Side-chain swaps in a nanobody against the CshC helicase domain

The starting design was a nanobody seated against a mostly helical, positively charged patch on the C-terminal helicase domain of CshC, a DEAD-box RNA helicase from Bacillus cereus. All structures and binding outcomes here were computed, not measured.

Target: LVEHTYIICERREKNDYVRRIMHMGDVKAVAFLNDPFRLDEITEKLKFRKMKAAALHAEASKQEREATMRAFRGGKLEILLATDIAARGIDIDDLTHVIHLELPDTVDQYIHRSGRTGRMGKEGTVVSLVTPQEERKLLQFAKKLGIVFTKQEMFKGSFVETKPKAPKKKK

Starting nanobody, numbered sequentially: EVQLVESGGGLVQPGRSLTLSCAASGFTVSSYDMGWYRQAPGKQRELVAAIGDGSIYYADSVKGRFTISRDNAKNSIYLQMNSLRPEDTALYYCAALDTRSDDKIYWGQGTQVTVSS

Here is the predicted structure of the unmutated complex.
Amino acid sequence: LVEHTYIICERREKNDYVRRIMHMGDVKAVAFLNDPFRLDEITEKLKFRKMKAAALHAEASKQEREATMRAFRGGKLEILLATDIAARGIDIDDLTHVIHLELPDTVDQYIHRSGRTGRMGKEGTVVSLVTPQEERKLLQFAKKLGIVFTKQEMFKGSFVETKPKAPKKKK
Amino acid sequence: EVQLVESGGGLVQPGRSLTLSCAASGFTVSSYDMGWYRQAPGKQRELVAAIGDGSIYYADSVKGRFTISRDNAKNSIYLQMNSLRPEDTALYYCAALDTRSDDKIYWGQGTQVTVSS
């Protein structure tokens, strides 16, 4: 029930791609990054781009975390930004999308992040926003998982699947 | 060189209006997400209004009272502030972020708005 996709882009293009994903309509997402010190910066840039976004900080109080989750479940927030630690112990079961703003270090982290969508018989989409340098590591995750990752590109304001090249003949 | 120059701040009585202007140079305002932030003493800077990429945002505290607009011919944005309240007192900053690139937010120096009897 989970589609694994990726988009190759430059690092500075990633937040615009997040905006484009959110503009597809009815998207409810968690975006993951590795460095907790970048949470507020990136969240503010998404808010400036007019997304209903909030950061989920690991050091936030229990009451603050619950208030954020109530706002997210209630639709006042459409996207949360989090690190793996900050997202630990949070039960989110109706996400349409998981977005990797930064590729996780390990395939186990990839599985943990991705498992937050596609639950309870619902469809889910994982989108990895990767630089050309990050692509190789992502495809190694796909090989270890035995999963086909679908490459997508933006065309006329919509995401479209990039067709694979035909295999070259063996010599 | 990217520059943002705000003007139009001042001291006004509650219930009155002000218009802030931000003149941009070094880029075309139509190619950027443009916005107004404000910072009251002892408070965090907050986004008040933003315009770009076909949409407009207003903070709940100003919705219905403030209007952001853009004049591409003058390469400028504006903030029309009506029904001003003492809690609108702040330093107001023009800000710009390239629509397609997330390198950094550019900031103006700010213009002071003081709403007091």

The binder surrounded target Phe48 with framework Tyr37 and Leu47, CDR2 Ala50, and CDR3 Ala95, Leu97 and Ile105. CDR2 also lay against target Lys50, while CDR3 ran past target Arg49, Lys45 and Arg12. Each mutant was built on and compared with the best design so far, called the reference.

The first mutant put isoleucine in place of CDR1 Val29, which had no steady contact, and glycine in place of CDR3 Arg100, which sat near target Arg20. It was predicted to bind far less avidly than the reference. Neither new residue engaged the target, binder Asp33 lost its salt bridge to target Arg19, and binder Tyr37 let go of target Glu44. Glycine may have loosened the loop, outweighing any relief from charge repulsion.

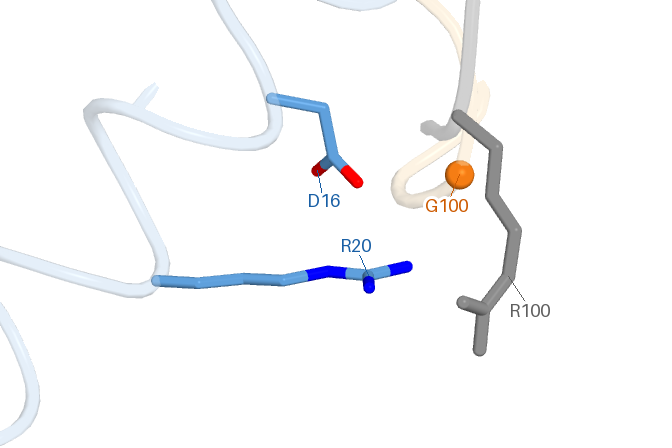
Glycine (orange) in place of binder Arg100 (gray), with target Asp16 and Arg20 (blue). Throughout, dashed lines are the polar contacts of just the one model drawn; the discussion ignores those that don't recur across predictions.

Next came threonine in place of CDR2 Asp53, which salt-bridged target Arg19, and glutamate in place of CDR3 Asp98, which had a backbone hydrogen bond to target Arg49. This mutant was expected to associate far less readily. It gave no reliable pose, though losing the charge pair is a plausible cause.

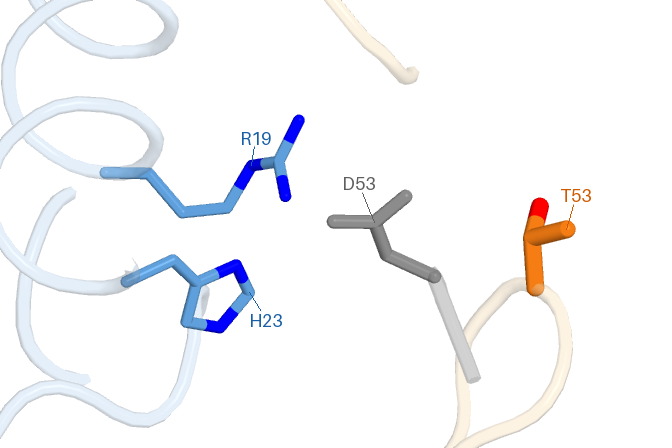
Threonine in place of binder Asp53, with target Arg19 and His23.

Glutamine in place of CDR2 Tyr57, which rested on target Lys50, came with glutamate in place of CDR3 Asp103, which rested on target Arg12. The model said these swaps greatly weakened the interface, and it could not place the binder with confidence. Perhaps the lysine's hydrocarbon stem needed the aromatic ring, or the longer acid fitted poorly.

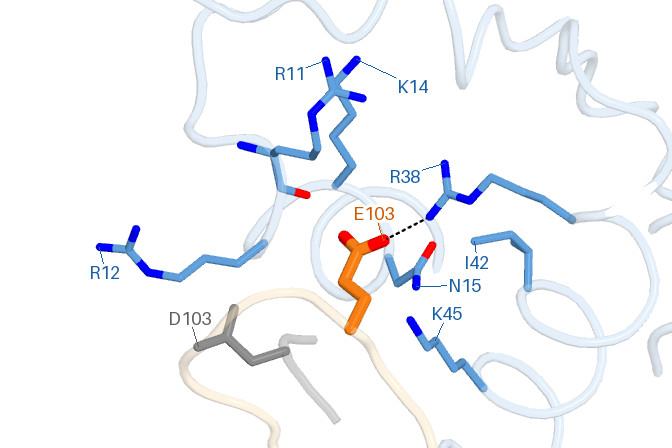
Glutamate in place of binder Asp103, with target residues including Arg12, Asn15 and Lys45.

The fourth mutant had asparagine in place of CDR1 Asp33, which salt-bridged target Arg19, Arg49 and Lys50, and glycine in place of CDR3 Ser101, which had a backbone hydrogen bond to target Arg49. It ranked above the reference in predicted binding, and both swaps were carried forward. Asn33 only grazed target Phe48 and Lys50, while Gly101 made a backbone hydrogen bond to target Arg12. Binder Thr99 traded its backbone bond to target Arg49 for packing, and binder Asp53 stopped packing against target Arg19. CDR3 may have settled more comfortably, but the contacts don't clearly explain a gain that cost salt bridges.

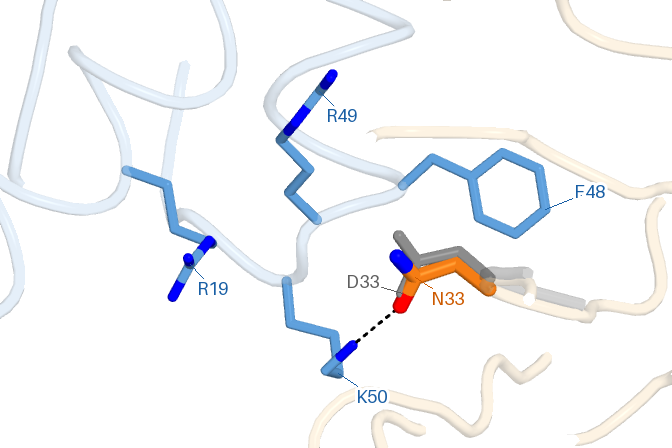
Asparagine in place of binder Asp33, with target Arg19, Phe48, Arg49 and Lys50.

Alanine in place of that Gly101 was then paired with asparagine in place of Asp102, which by now only brushed target Arg12. Binding was predicted to be far less avid, and no dependable pose emerged. Removing an acid beside so basic a surface may have hurt, as may restricting the glycine backbone.

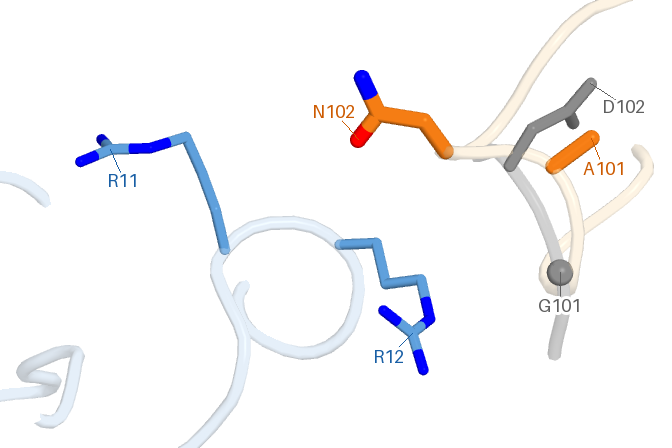
Asparagine in place of binder Asp102 and alanine in place of Gly101, with target Arg11 and Arg12.

Another mutant put tyrosine in place of both CDR1 Met34, which grazed target Phe48, and CDR2 Ser55, which lay against target Lys50. It was expected to associate far less readily. Its placement was uncertain, but position 34 usually points into a nanobody's core, where a bulky ring could disturb the fold.

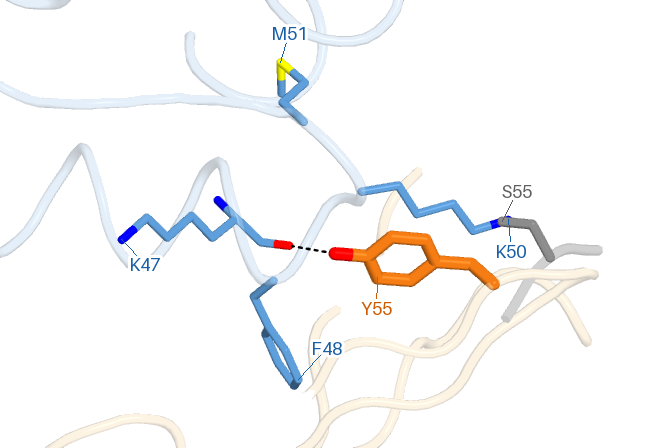
Tyrosine in place of binder Ser55, with target Lys47, Phe48, Lys50 and Met51.

Aspartate in place of CDR1 Gly35, also in light contact with target Phe48, came with glycine in place of Ser55. The modelled interface was much weaker, with no settled pose. A charge buried beside the phenylalanine ring would probably be costly, although the loss of serine's packing may have contributed.

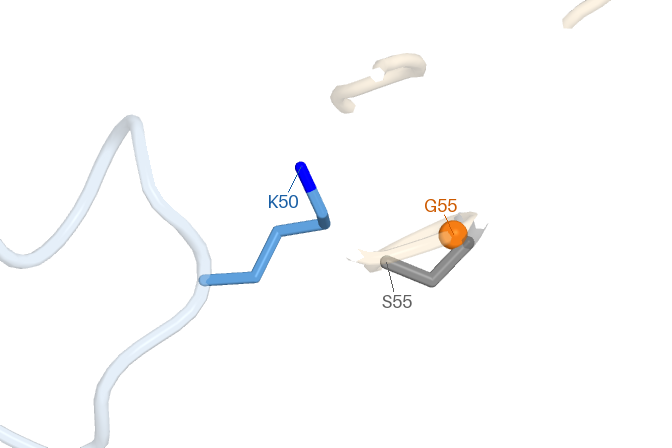
Glycine in place of binder Ser55, overlaid on the reference pose, with target Lys50.

Tyrosine in place of Met34 was also tried with valine in place of Ala95, which packed against target Phe48. This binder ranked far below the reference in predicted affinity and had no trustworthy pose. Branched valine may have crowded the ring, but the tyrosine could account for both this result and its earlier one.

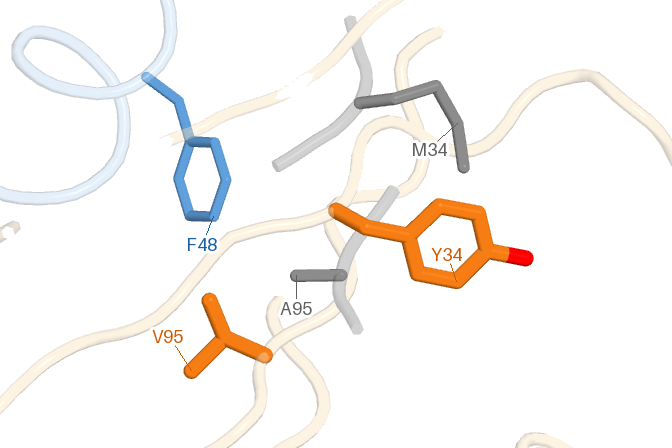
Valine in place of binder Ala95 and tyrosine in place of Met34, with target Phe48.

The ninth mutant carried aspartate in place of Ser55, beside target Lys50, and tyrosine in place of CDR3 Thr99, which leaned on target Arg49. It was predicted to bind about as well as the reference, and was not kept. Asp55 still packed against the lysine without forming a salt bridge, and Tyr99 only skimmed target Asp16 and Arg49. Apparently neither the charge nor the ring found much to do.

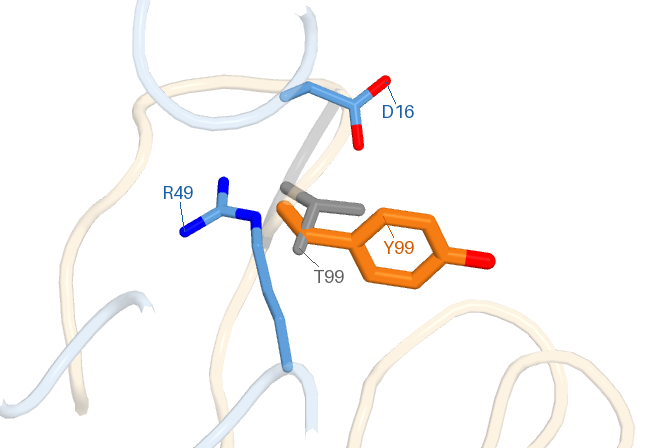
Tyrosine in place of binder Thr99, with target Asp16 and Arg49.

Then came aspartate in place of Gly101, which had the backbone bond to target Arg12, and tyrosine in place of Ile105, which touched target Lys45 and Phe48. This mutant was expected to associate more readily, and it became the reference. Asp101 packed against Arg12 and formed a salt bridge with it, while Tyr105 kept only the Lys45 packing. Binder Asp98 and Thr99 regained backbone bonds to target Arg49, Thr99 giving up its packing there. Binder Arg100 moved back near target Arg20, and binder Asp103 lost hydrogen bonds to target Asn15 and Lys45. The new charge pair is an attractive explanation, but neither swap was tested alone.

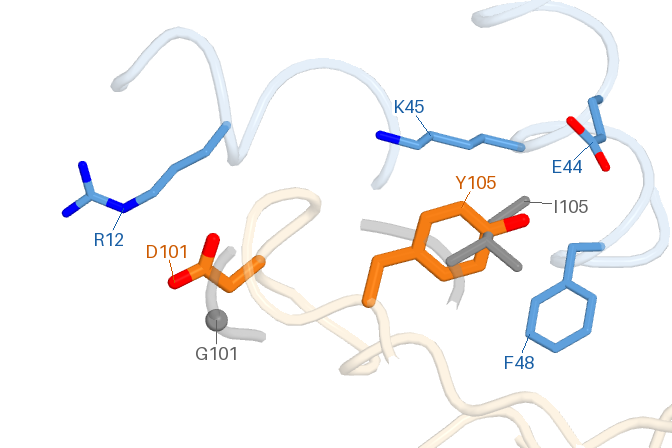
Tyrosine in place of binder Ile105 and aspartate in place of Gly101, with target Arg12, Glu44, Lys45 and Phe48.

On that background, tyrosine in place of Ala95, against target Phe48, was combined with tryptophan in place of Thr99, backbone-bonded to target Arg49. The model said the pair weakened the interface severely, and offered no convincing pose. Since position 99 had earlier accepted a ring, crowding at 95 seems the likelier cause.

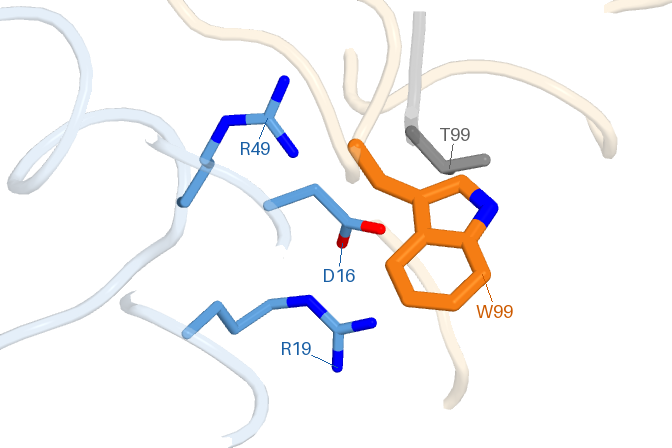
Tryptophan in place of binder Thr99, overlaid on the reference pose, with target Asp16, Arg19 and Arg49.

The next swaps were alanine in place of Gly35, at the edge of target Phe48, and glutamate in place of Arg100, near target Arg20. Predicted binding ranked far below the reference, with the pose unresolved. Even a methyl group may be too much at 35, or the glutamate may have been repelled by target Asp16.

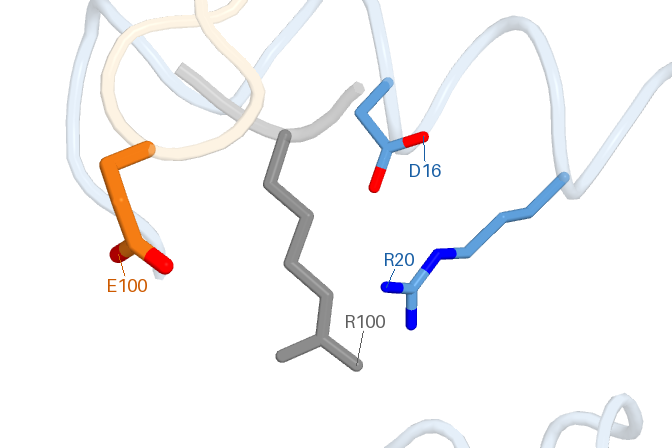
Glutamate in place of binder Arg100, overlaid on the reference pose, with target Asp16 and Arg20.

Lysine in place of Ala50, by now only brushing target Phe48 and Lys50, came with glutamate in place of Asp53, the partner of target Arg19. The mutant was predicted to bind far less avidly and could not be reliably placed. A long cation probably suited that tight, basic spot poorly, and lengthening the acid may have strained its salt bridge.

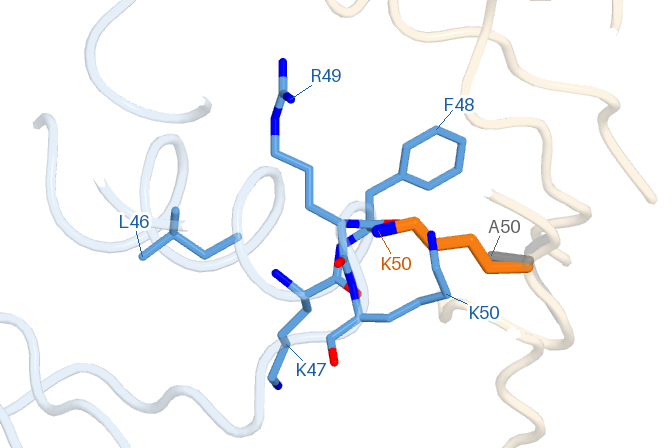
Lysine in place of binder Ala50, overlaid on the reference pose, with target residues including Phe48 and Lys50.

Asparagine in place of Leu97, which lay across target Lys45, Phe48 and Arg49, was paired with glycine in place of Asp103, which touched target Arg12. This mutant was expected to associate far less readily, and no clear pose formed. A small polar amide presumably could not replace leucine's greasy contact, and glycine may have slackened the loop.

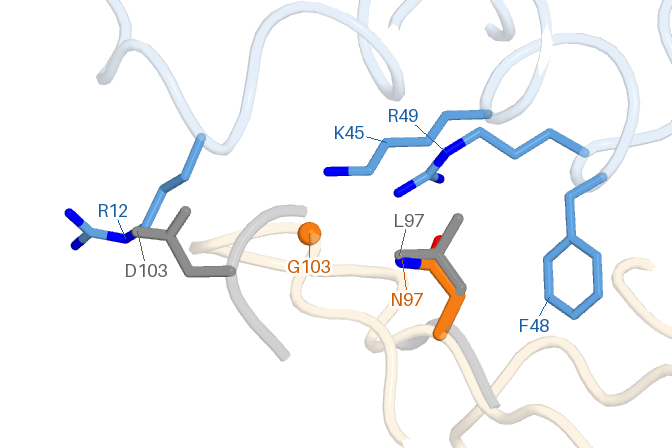
Asparagine in place of binder Leu97 and glycine in place of Asp103, overlaid on the reference pose, with target Arg12, Lys45, Phe48 and Arg49.

Aspartate in place of Gly35 and valine in place of Ala95 brought together two swaps bordering target Phe48. The model indicated a much weaker interface, without a credible pose. As with every other variant at these positions, the result suggests little spare room around the ring.

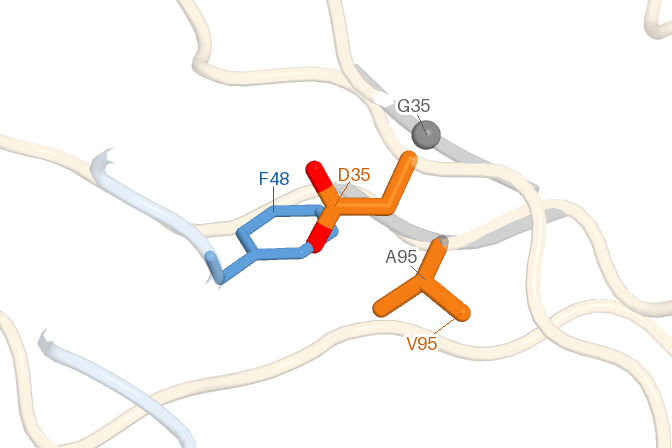
Aspartate in place of binder Gly35 and valine in place of Ala95, overlaid on the reference pose, with target Phe48.

The best design overall was the tenth mutant, with asparagine in place of Asp33, aspartate in place of Ser101 and tyrosine in place of Ile105. Its predicted binding was far better than the start's, and its interface was modelled with confidence.

Final nanobody: EVQLVESGGGLVQPGRSLTLSCAASGFTVSSYNMGWYRQAPGKQRELVAAIGDGSIYYADSVKGRFTISRDNAKNSIYLQMNSLRPEDTALYYCAALDTRDDDKYYWGQGTQVTVSS

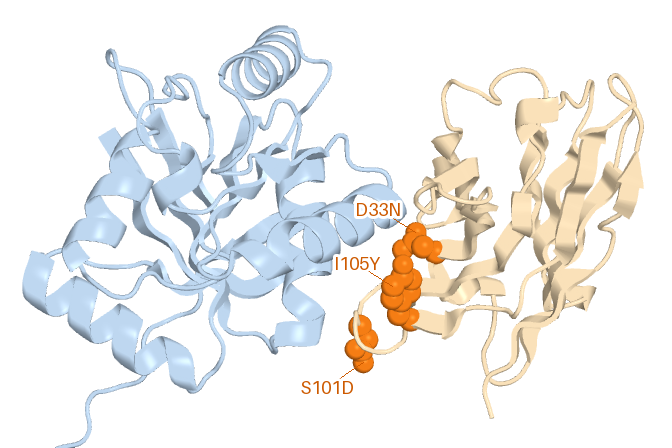
The final complex, with the target pale blue, the binder pale orange and the side chains that differ from the start as orange spheres.

Taken together, the predictions favor a hydrophobic cradle for target Phe48, made of binder Tyr37, Leu47 and Leu97, with small residues at 35, 50 and 95. Around it they favor well-placed acids: binder Asp53 for target Arg19, Asp101 for target Arg12, and Asp102 for target Arg49. In the final model, Asp102 also hydrogen-bonded to target Arg12, Asn15 and Lys45. Target Lys50 needed no salt bridge, taking hydrogen bonds from binder Asn33 and the Gly52 backbone, and packing from Ser55 and Tyr57.

The predictions disfavor added bulk or charge beside target Phe48, a polar residue at binder position 97 and tyrosine at 34. Neither mutant that removed binder Arg100 helped, despite its like-charged neighbor. Because all swaps came in pairs, these single-position preferences remain inferences.